Designing a nanobody against PscG

The target is PscG, a chaperone of the bacterial type 3 secretion system. The binder, a nanobody, sits on a short loop of PscG and the helices on either side. Every structure and outcome here is a model-based prediction, and none has been tested by experiment.

Target sequence: MDTSLIRELAELALAGSGQHCHEEALCIAEWLERLGQDEAARLIRISSLANQGRYQEALAFAHGNPWPALEPWFALCEWHLGLGAALDRRLAGLGGSSDPALADFAAGMRAQVRT

Starting nanobody sequence: EVQLVESGGGLVQAGDSLRLSCTASGRTSSIYLMAWFRQAPGKEREFVSVINVRADITDYADSVRGRFSISADSAKNTVYLQMNSLKPEDTAVYYCAVKRRSGGPVTSNGDPLDHWGQGTQVTVSS

Modelled complex:
Amino acid sequence: MDTSLIRELAELALAGSGQHCHEEALCIAEWLERLGQDEAARLIRISSLANQGRYQEALAFAHGNPWPALEPWFALCEWHLGLGAALDRRLAGLGGSSDPALADFAAGMRAQVRT
Amino acid sequence: EVQLVESGGGLVQAGDSLRLSCTASGRTSSIYLMAWFRQAPGKEREFVSVINVRADITDYADSVRGRFSISADSAKNTVYLQMNSLKPEDTAVYYCAVKRRSGGPVTSNGDPLDHWGQGTQVTVSS
Repeated sequence: MDTSLIRELAELALAGSGQHCHEEALCIAEWLERLGQDEAARLIRISSLANQGRYQEALAFAHGNPWPALEPWFALCEWHLGLGAALDRRLAGLGGSSDPALADFAAGMRAQVRT
Repeated sequence: EVQLVESGGGLVQAGDSLRLSCTASGRTSSIYLMAWFRQAPGKEREFVSVINVRADITDYADSVRGRFSISADSAKNTVYLQMNSLKPEDTAVYYCAVKRRSGGPVTSNGDPLDHWGQGTQVTVSS
């Protein structure tokens, strides 16, 4: 399963409502871990926690994170929790990314933070 | 309406510790963030520390990380700033501020904090 499909599934889980969507997302994440798809599984776990408003638990995955694609979710959690200094440091790192999607995300979020 | 009263400022020597307090009164049940800012002579107000009282999570400016510690006592509607290893560069008026609604980071200039205290002077002599 490619990374873009897994991201789409995680975004659908975020758009889902209630506990039913989060239980299915957890099952999918566990299945993906058994298949060795750790990035996809982590994305699903983090996005599900964030969609439930459990931002602190999602941020627990941020230390030592090896997957840049997860970084925007950590930034979102910092934004919701009011952690402006942490958010600024994270966005500065993303702004230097060679991945234009991450650099664009950082620029956009920095503009929102300044307002 | 919320009112904030800071206390605990004073004159100390470099290397000393000092503890600031800020007590909120009035409509305090909706407080989401409590924060400390400071303004040194000739400088703009800058962020020091914030605590999210709902999640019990903290953040610090790089210049104070490891030396200052923020905590809250929700029963007393009070936030504390423990300042250790004080330096002359920490000399400033320290302000307490609060935000009552969720979302949005605490910026370096204090937006979008709702209410501000009058400040307490901290002076660190070399």

Residues are numbered sequentially along each chain, not by an antibody scheme. The target's loop, G82 and L83, lies between a helix carrying W79, H80 and L81 and another running from G84 through R89. Each mutant is made from the best design so far and compared with it.

1. What does S108D do in CDR3? It underperforms in silico by a wide margin and is dropped. The binder's S108 has no stable contact with the target, yet with aspartate there the complex can no longer be modelled confidently. The contacts do not explain this, though a new charge could disturb the shape of CDR3.

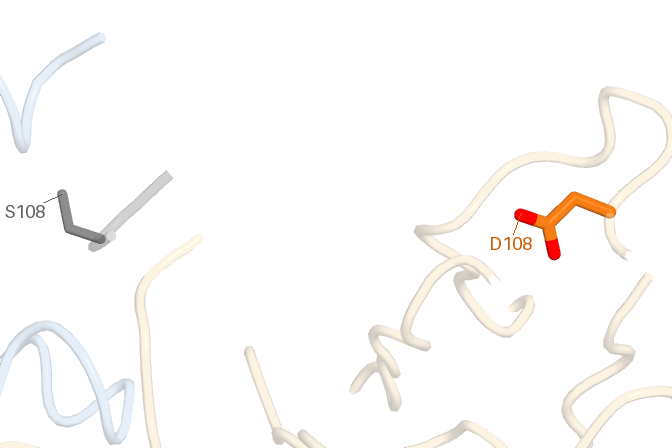
Close-up of S108D, with no target residue near enough to draw; in the close-ups, old side chains are gray, new ones orange and target residues blue. These views use one predicted model apiece and draw its polar contacts as dashes; some don't hold up in repeat predictions, and the text doesn't count them.

2. How does L33F fare in CDR1? Predicted binding is greatly reduced, so the starting design stays. The binder's L33 rests against the target's G82, whereas the mutant has no reliable docked position. Glycine lets a partner come right up to the backbone, and a rigid aromatic ring may be too bulky there.

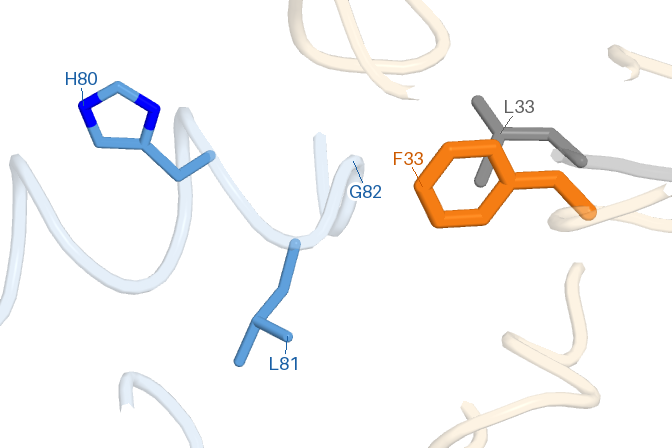
L33F with the target's H80, L81 and G82.

3. And L33N, at the same position? This mutation is predicted to be beneficial and is carried forward. Asparagine keeps the contact with the target's G82 and adds a hydrogen bond to the backbone of L81, which leucine's side chain cannot make. A compact polar group seems to suit this exposed backbone. Elsewhere, the binder's Y32 settles against the target's L81, P105 trades the target's L87 for G82, and V106 gains a backbone hydrogen bond to G84, while the binder's D62 loses its salt bridge to R89.

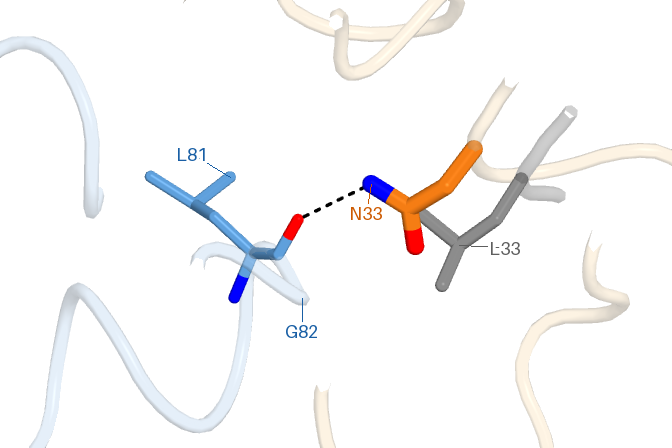
L33N beside the target's L81 and G82.

4. What follows from V106S in CDR3? The mutant is far inferior by the score and is set aside. The binder's V106 hydrogen-bonds, backbone to backbone, with the target's G82, G84 and A85. Serine could in principle do the same, yet no convincing complex emerges. Valine's branched, nonpolar side chain may help hold the backbone in the shape those bonds need.

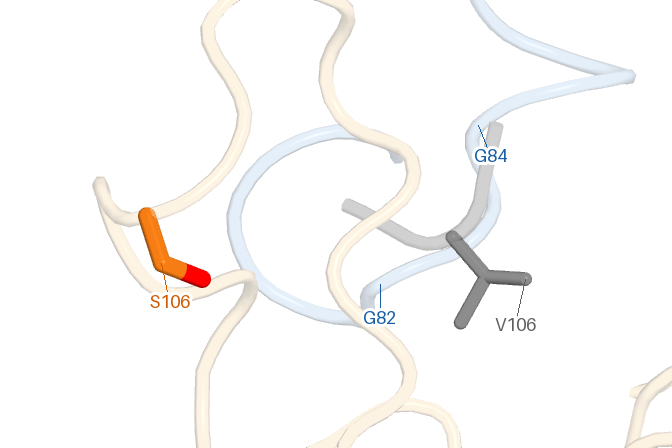
V106S near the target's G82 and G84.

5. What about V106Q? It is predicted to be strongly deleterious, and valine stays. With glutamine, the model again cannot place the binder against the target's G82, G84 and A85 with confidence. Since a short and a long polar side chain both do poorly, valine's shape or hydrophobicity probably matters more than size alone.

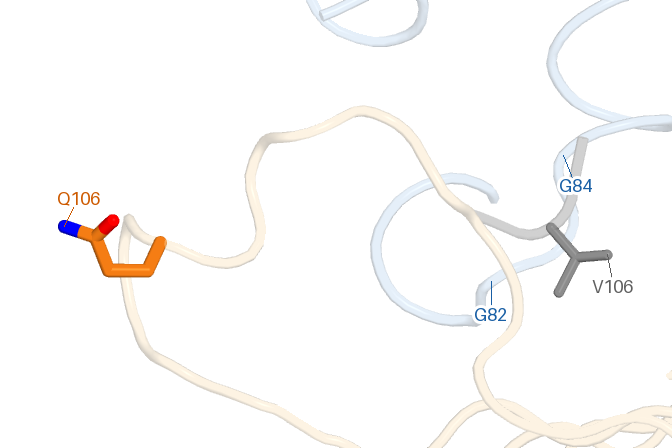
V106Q with the target's G82 and G84.

6. How does D59G play out in CDR2? The mutant underperforms badly in silico and is not kept. The binder's D59 lies against the target's A86, hydrogen-bonds to its backbone and forms a salt bridge with R89. Glycine has no side chain for these jobs, which probably explains why the docking becomes uncertain.

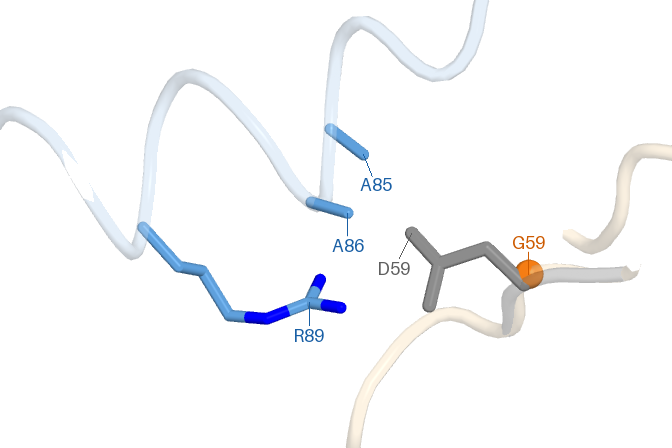
D59G facing the target's A85, A86 and R89.

7. What comes of T107G in CDR3? Predicted binding is improved, and this mutant becomes the best design so far. The binder's T107 only grazes the target's V113, and glycine makes no lasting contact. The gains appear elsewhere: the binder's D59 again packs against the target's L83 and hydrogen-bonds to the backbone of G84 and A85, although P105 slips away from G82 and G84. A smaller, more flexible residue may let the binder seat itself better.

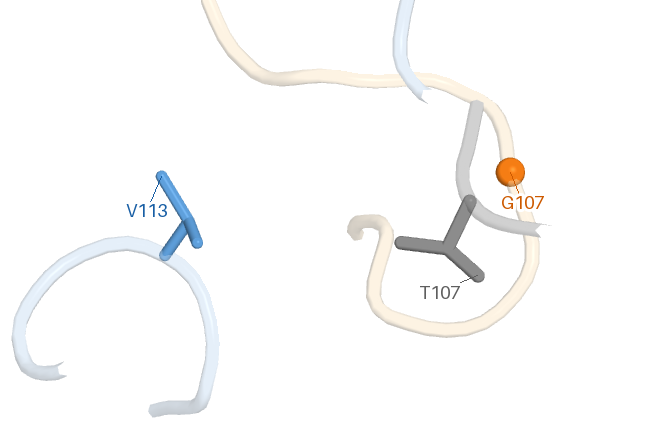
T107G next to the target's V113.

8. What happens with N52R in CDR2 and G104S in CDR3 together? The pair is predicted to be highly deleterious and is discarded. The binder's N52 hydrogen-bonds to the backbone of the target's L81, and G104 pairs its backbone with that of W79. The mutant has no dependable binding mode. Larger side chains could crowd either close approach, but neither mutation can be singled out.

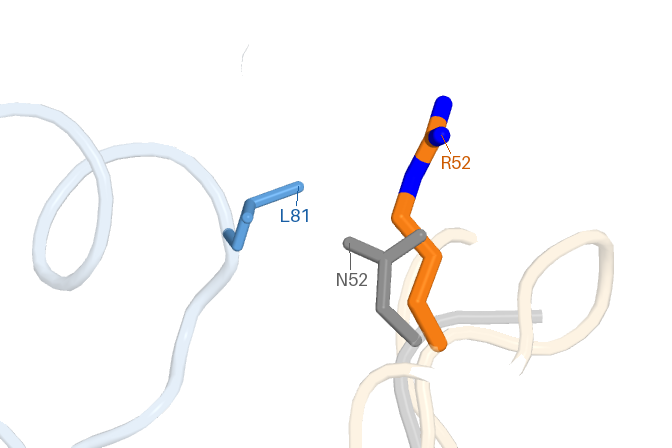
N52R beside the target's L81.

9. Where does K99Q, in CDR3, leave the design? It is much inferior by the score, so lysine remains. The binder's K99 has no persistent contact with the target, but glutamine leaves the modelled complex in doubt. The contacts offer no explanation; the lysine may support CDR3 from within the nanobody.

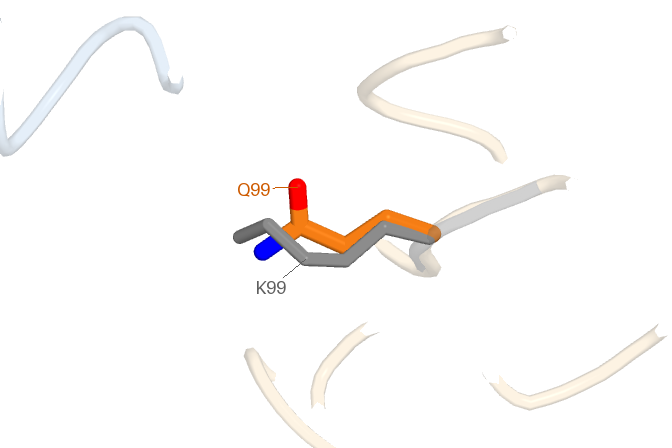
K99Q, with no target residue close enough to be drawn.

10. How do R100Y and S102E fare together in CDR3? This mutant outperforms the best design so far in silico, and both mutations are carried forward. The binder's S102 only brushes the target's H80, while the longer glutamate hydrogen-bonds to both Y55 and H80, whose side chains are good partners for a carboxylate. Neither arginine nor tyrosine at the binder's position 100 touches the target consistently. The new bonds are a plausible reason for the gain, but the two mutations are not tested separately.

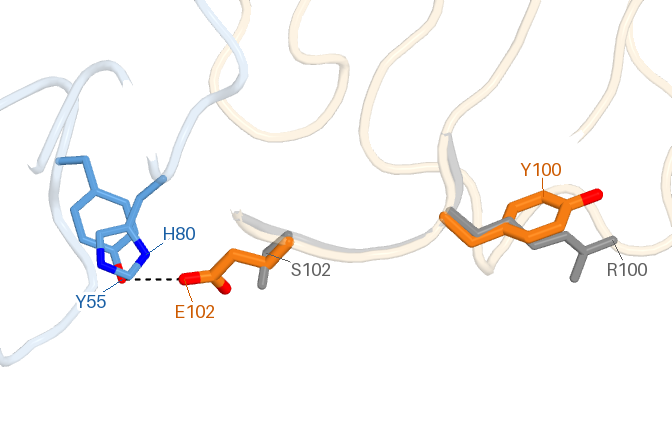
S102E and R100Y, with the target's Y55 and H80.

11. What is the effect of Y32N in CDR1? It is predicted to be roughly neutral, and tyrosine is retained. The binder's Y32 hydrogen-bonds to the backbone of the target's H80 and leans on L81, while the shorter asparagine makes no regular contact. These interactions therefore seem dispensable in this design.

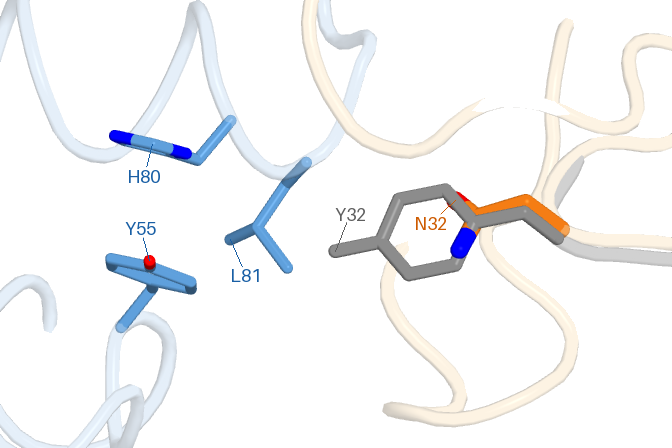
Y32N with the target's Y55, H80 and L81.

12. What do G104V and L113Y do together in CDR3? Predicted binding is sharply reduced, and neither is kept. The binder's G104 has a backbone hydrogen bond to the target's W79, its L113 has no stable target contact, and the mutant cannot be docked with confidence. Both mutants that replace G104 do poorly, suggesting that this spot needs glycine's small size or flexibility. Each carries a second mutation, however, so the cause remains open.

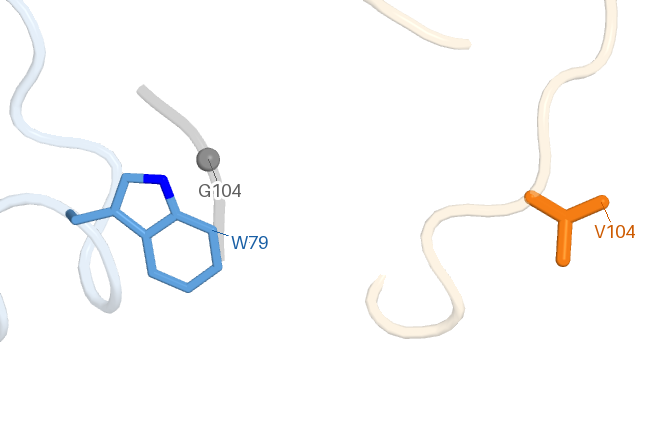
G104V beside the target's W79.

13. How does I57L compare, in CDR2? Predicted binding is essentially unchanged, so isoleucine stays. The binder's I57 packs against the target's L81 and L83. Leucine keeps L83 and exchanges L81 for Q56, while the binder's E102 gains packing against the target's H80. This largely hydrophobic patch seems to accept either isomer.

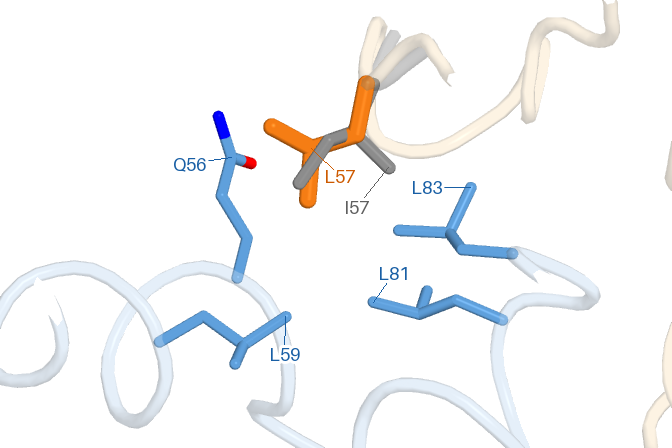
I57L among the target's Q56, L59, L81 and L83.

14. What results from D59K in CDR2? The mutant underperforms severely in silico and is rejected. The binder's D59 packs against the target's L83, A85 and A86, hydrogen-bonds to the backbone from G84 to A86, and pairs with R89. With lysine, no credible complex is found. The start of a helix exposes backbone NH groups that suit a carboxylate, and lysine would also bring a like charge toward R89. Together with D59G, this points to a need for the acidic group.

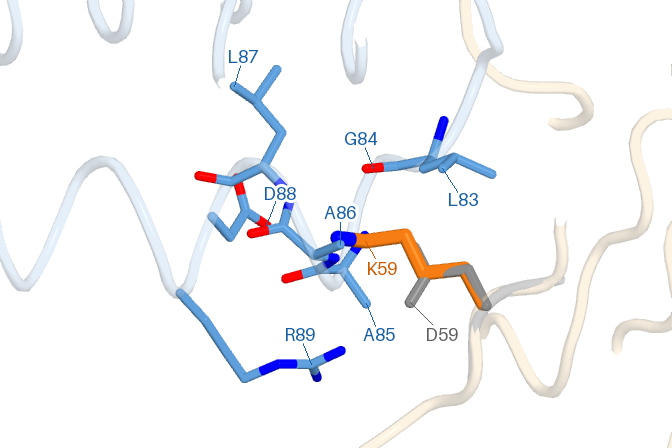
D59K with the target's residues from L83 through R89.

15. What about N33L in CDR1 with E102S in CDR3? This combination is predicted to be very deleterious and is not adopted. It removes the side chains that hydrogen-bond to the target's L81 backbone (N33) and to Y55 and H80 (E102), and the binder's placement becomes unreliable. That fits the earlier gains, though the loss cannot be divided between the mutations. The starting design docks with both L33 and S102, so the lost bonds may not be the whole story.

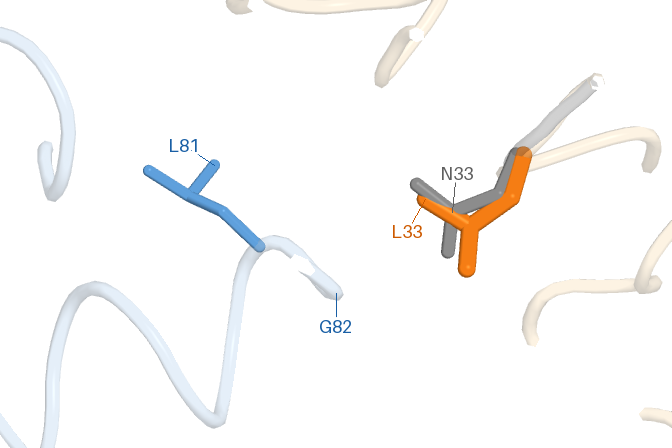
N33L near the target's L81 and G82.

The best design overall is the mutant from trial 10, carrying L33N, R100Y, S102E and T107G. It is far superior to the starting design by the score, and its interface is predicted with confidence.

Final nanobody sequence: EVQLVESGGGLVQAGDSLRLSCTASGRTSSIYNMAWFRQAPGKEREFVSVINVRADITDYADSVRGRFSISADSAKNTVYLQMNSLKPEDTAVYYCAVKYREGGPVGSNGDPLDHWGQGTQVTVSS

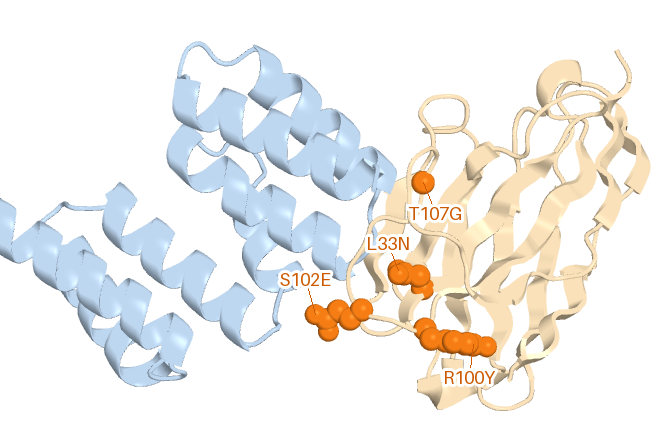
The whole final complex, with the target in pale blue, the binder in pale orange and side chains that differ from the start as orange spheres.

The predictions favor a binder that hydrogen-bonds to the target's exposed backbone from W79 to A86. Aspartate at binder position 59 meets the start of the helix at G84 to A86 and pairs with R89, as the binder's D62 also does in the final design. Asparagines at 33 and 52 bond to the target's L81 backbone. In CDR3, G103, G104 and V106 pair backbone to backbone with the target's H80, W79, and G82 and G84, respectively, while P105 rests on V113. Glycine is preferred to threonine at 107, and glutamate at 102, introduced alongside Y100, reaches the target's Y55 and H80. Isoleucine or leucine at 57 covers the target's L83, and position 32 tolerates asparagine in place of tyrosine.

The predictions disfavor glycine or lysine at binder position 59, phenylalanine at 33, and the polar serine or glutamine at 106. Larger residues at 52 and 104 are suspect, though tried only in double mutants. K99 and S108 are also best left alone, since a residue can matter to predicted binding without any stable contact with the target.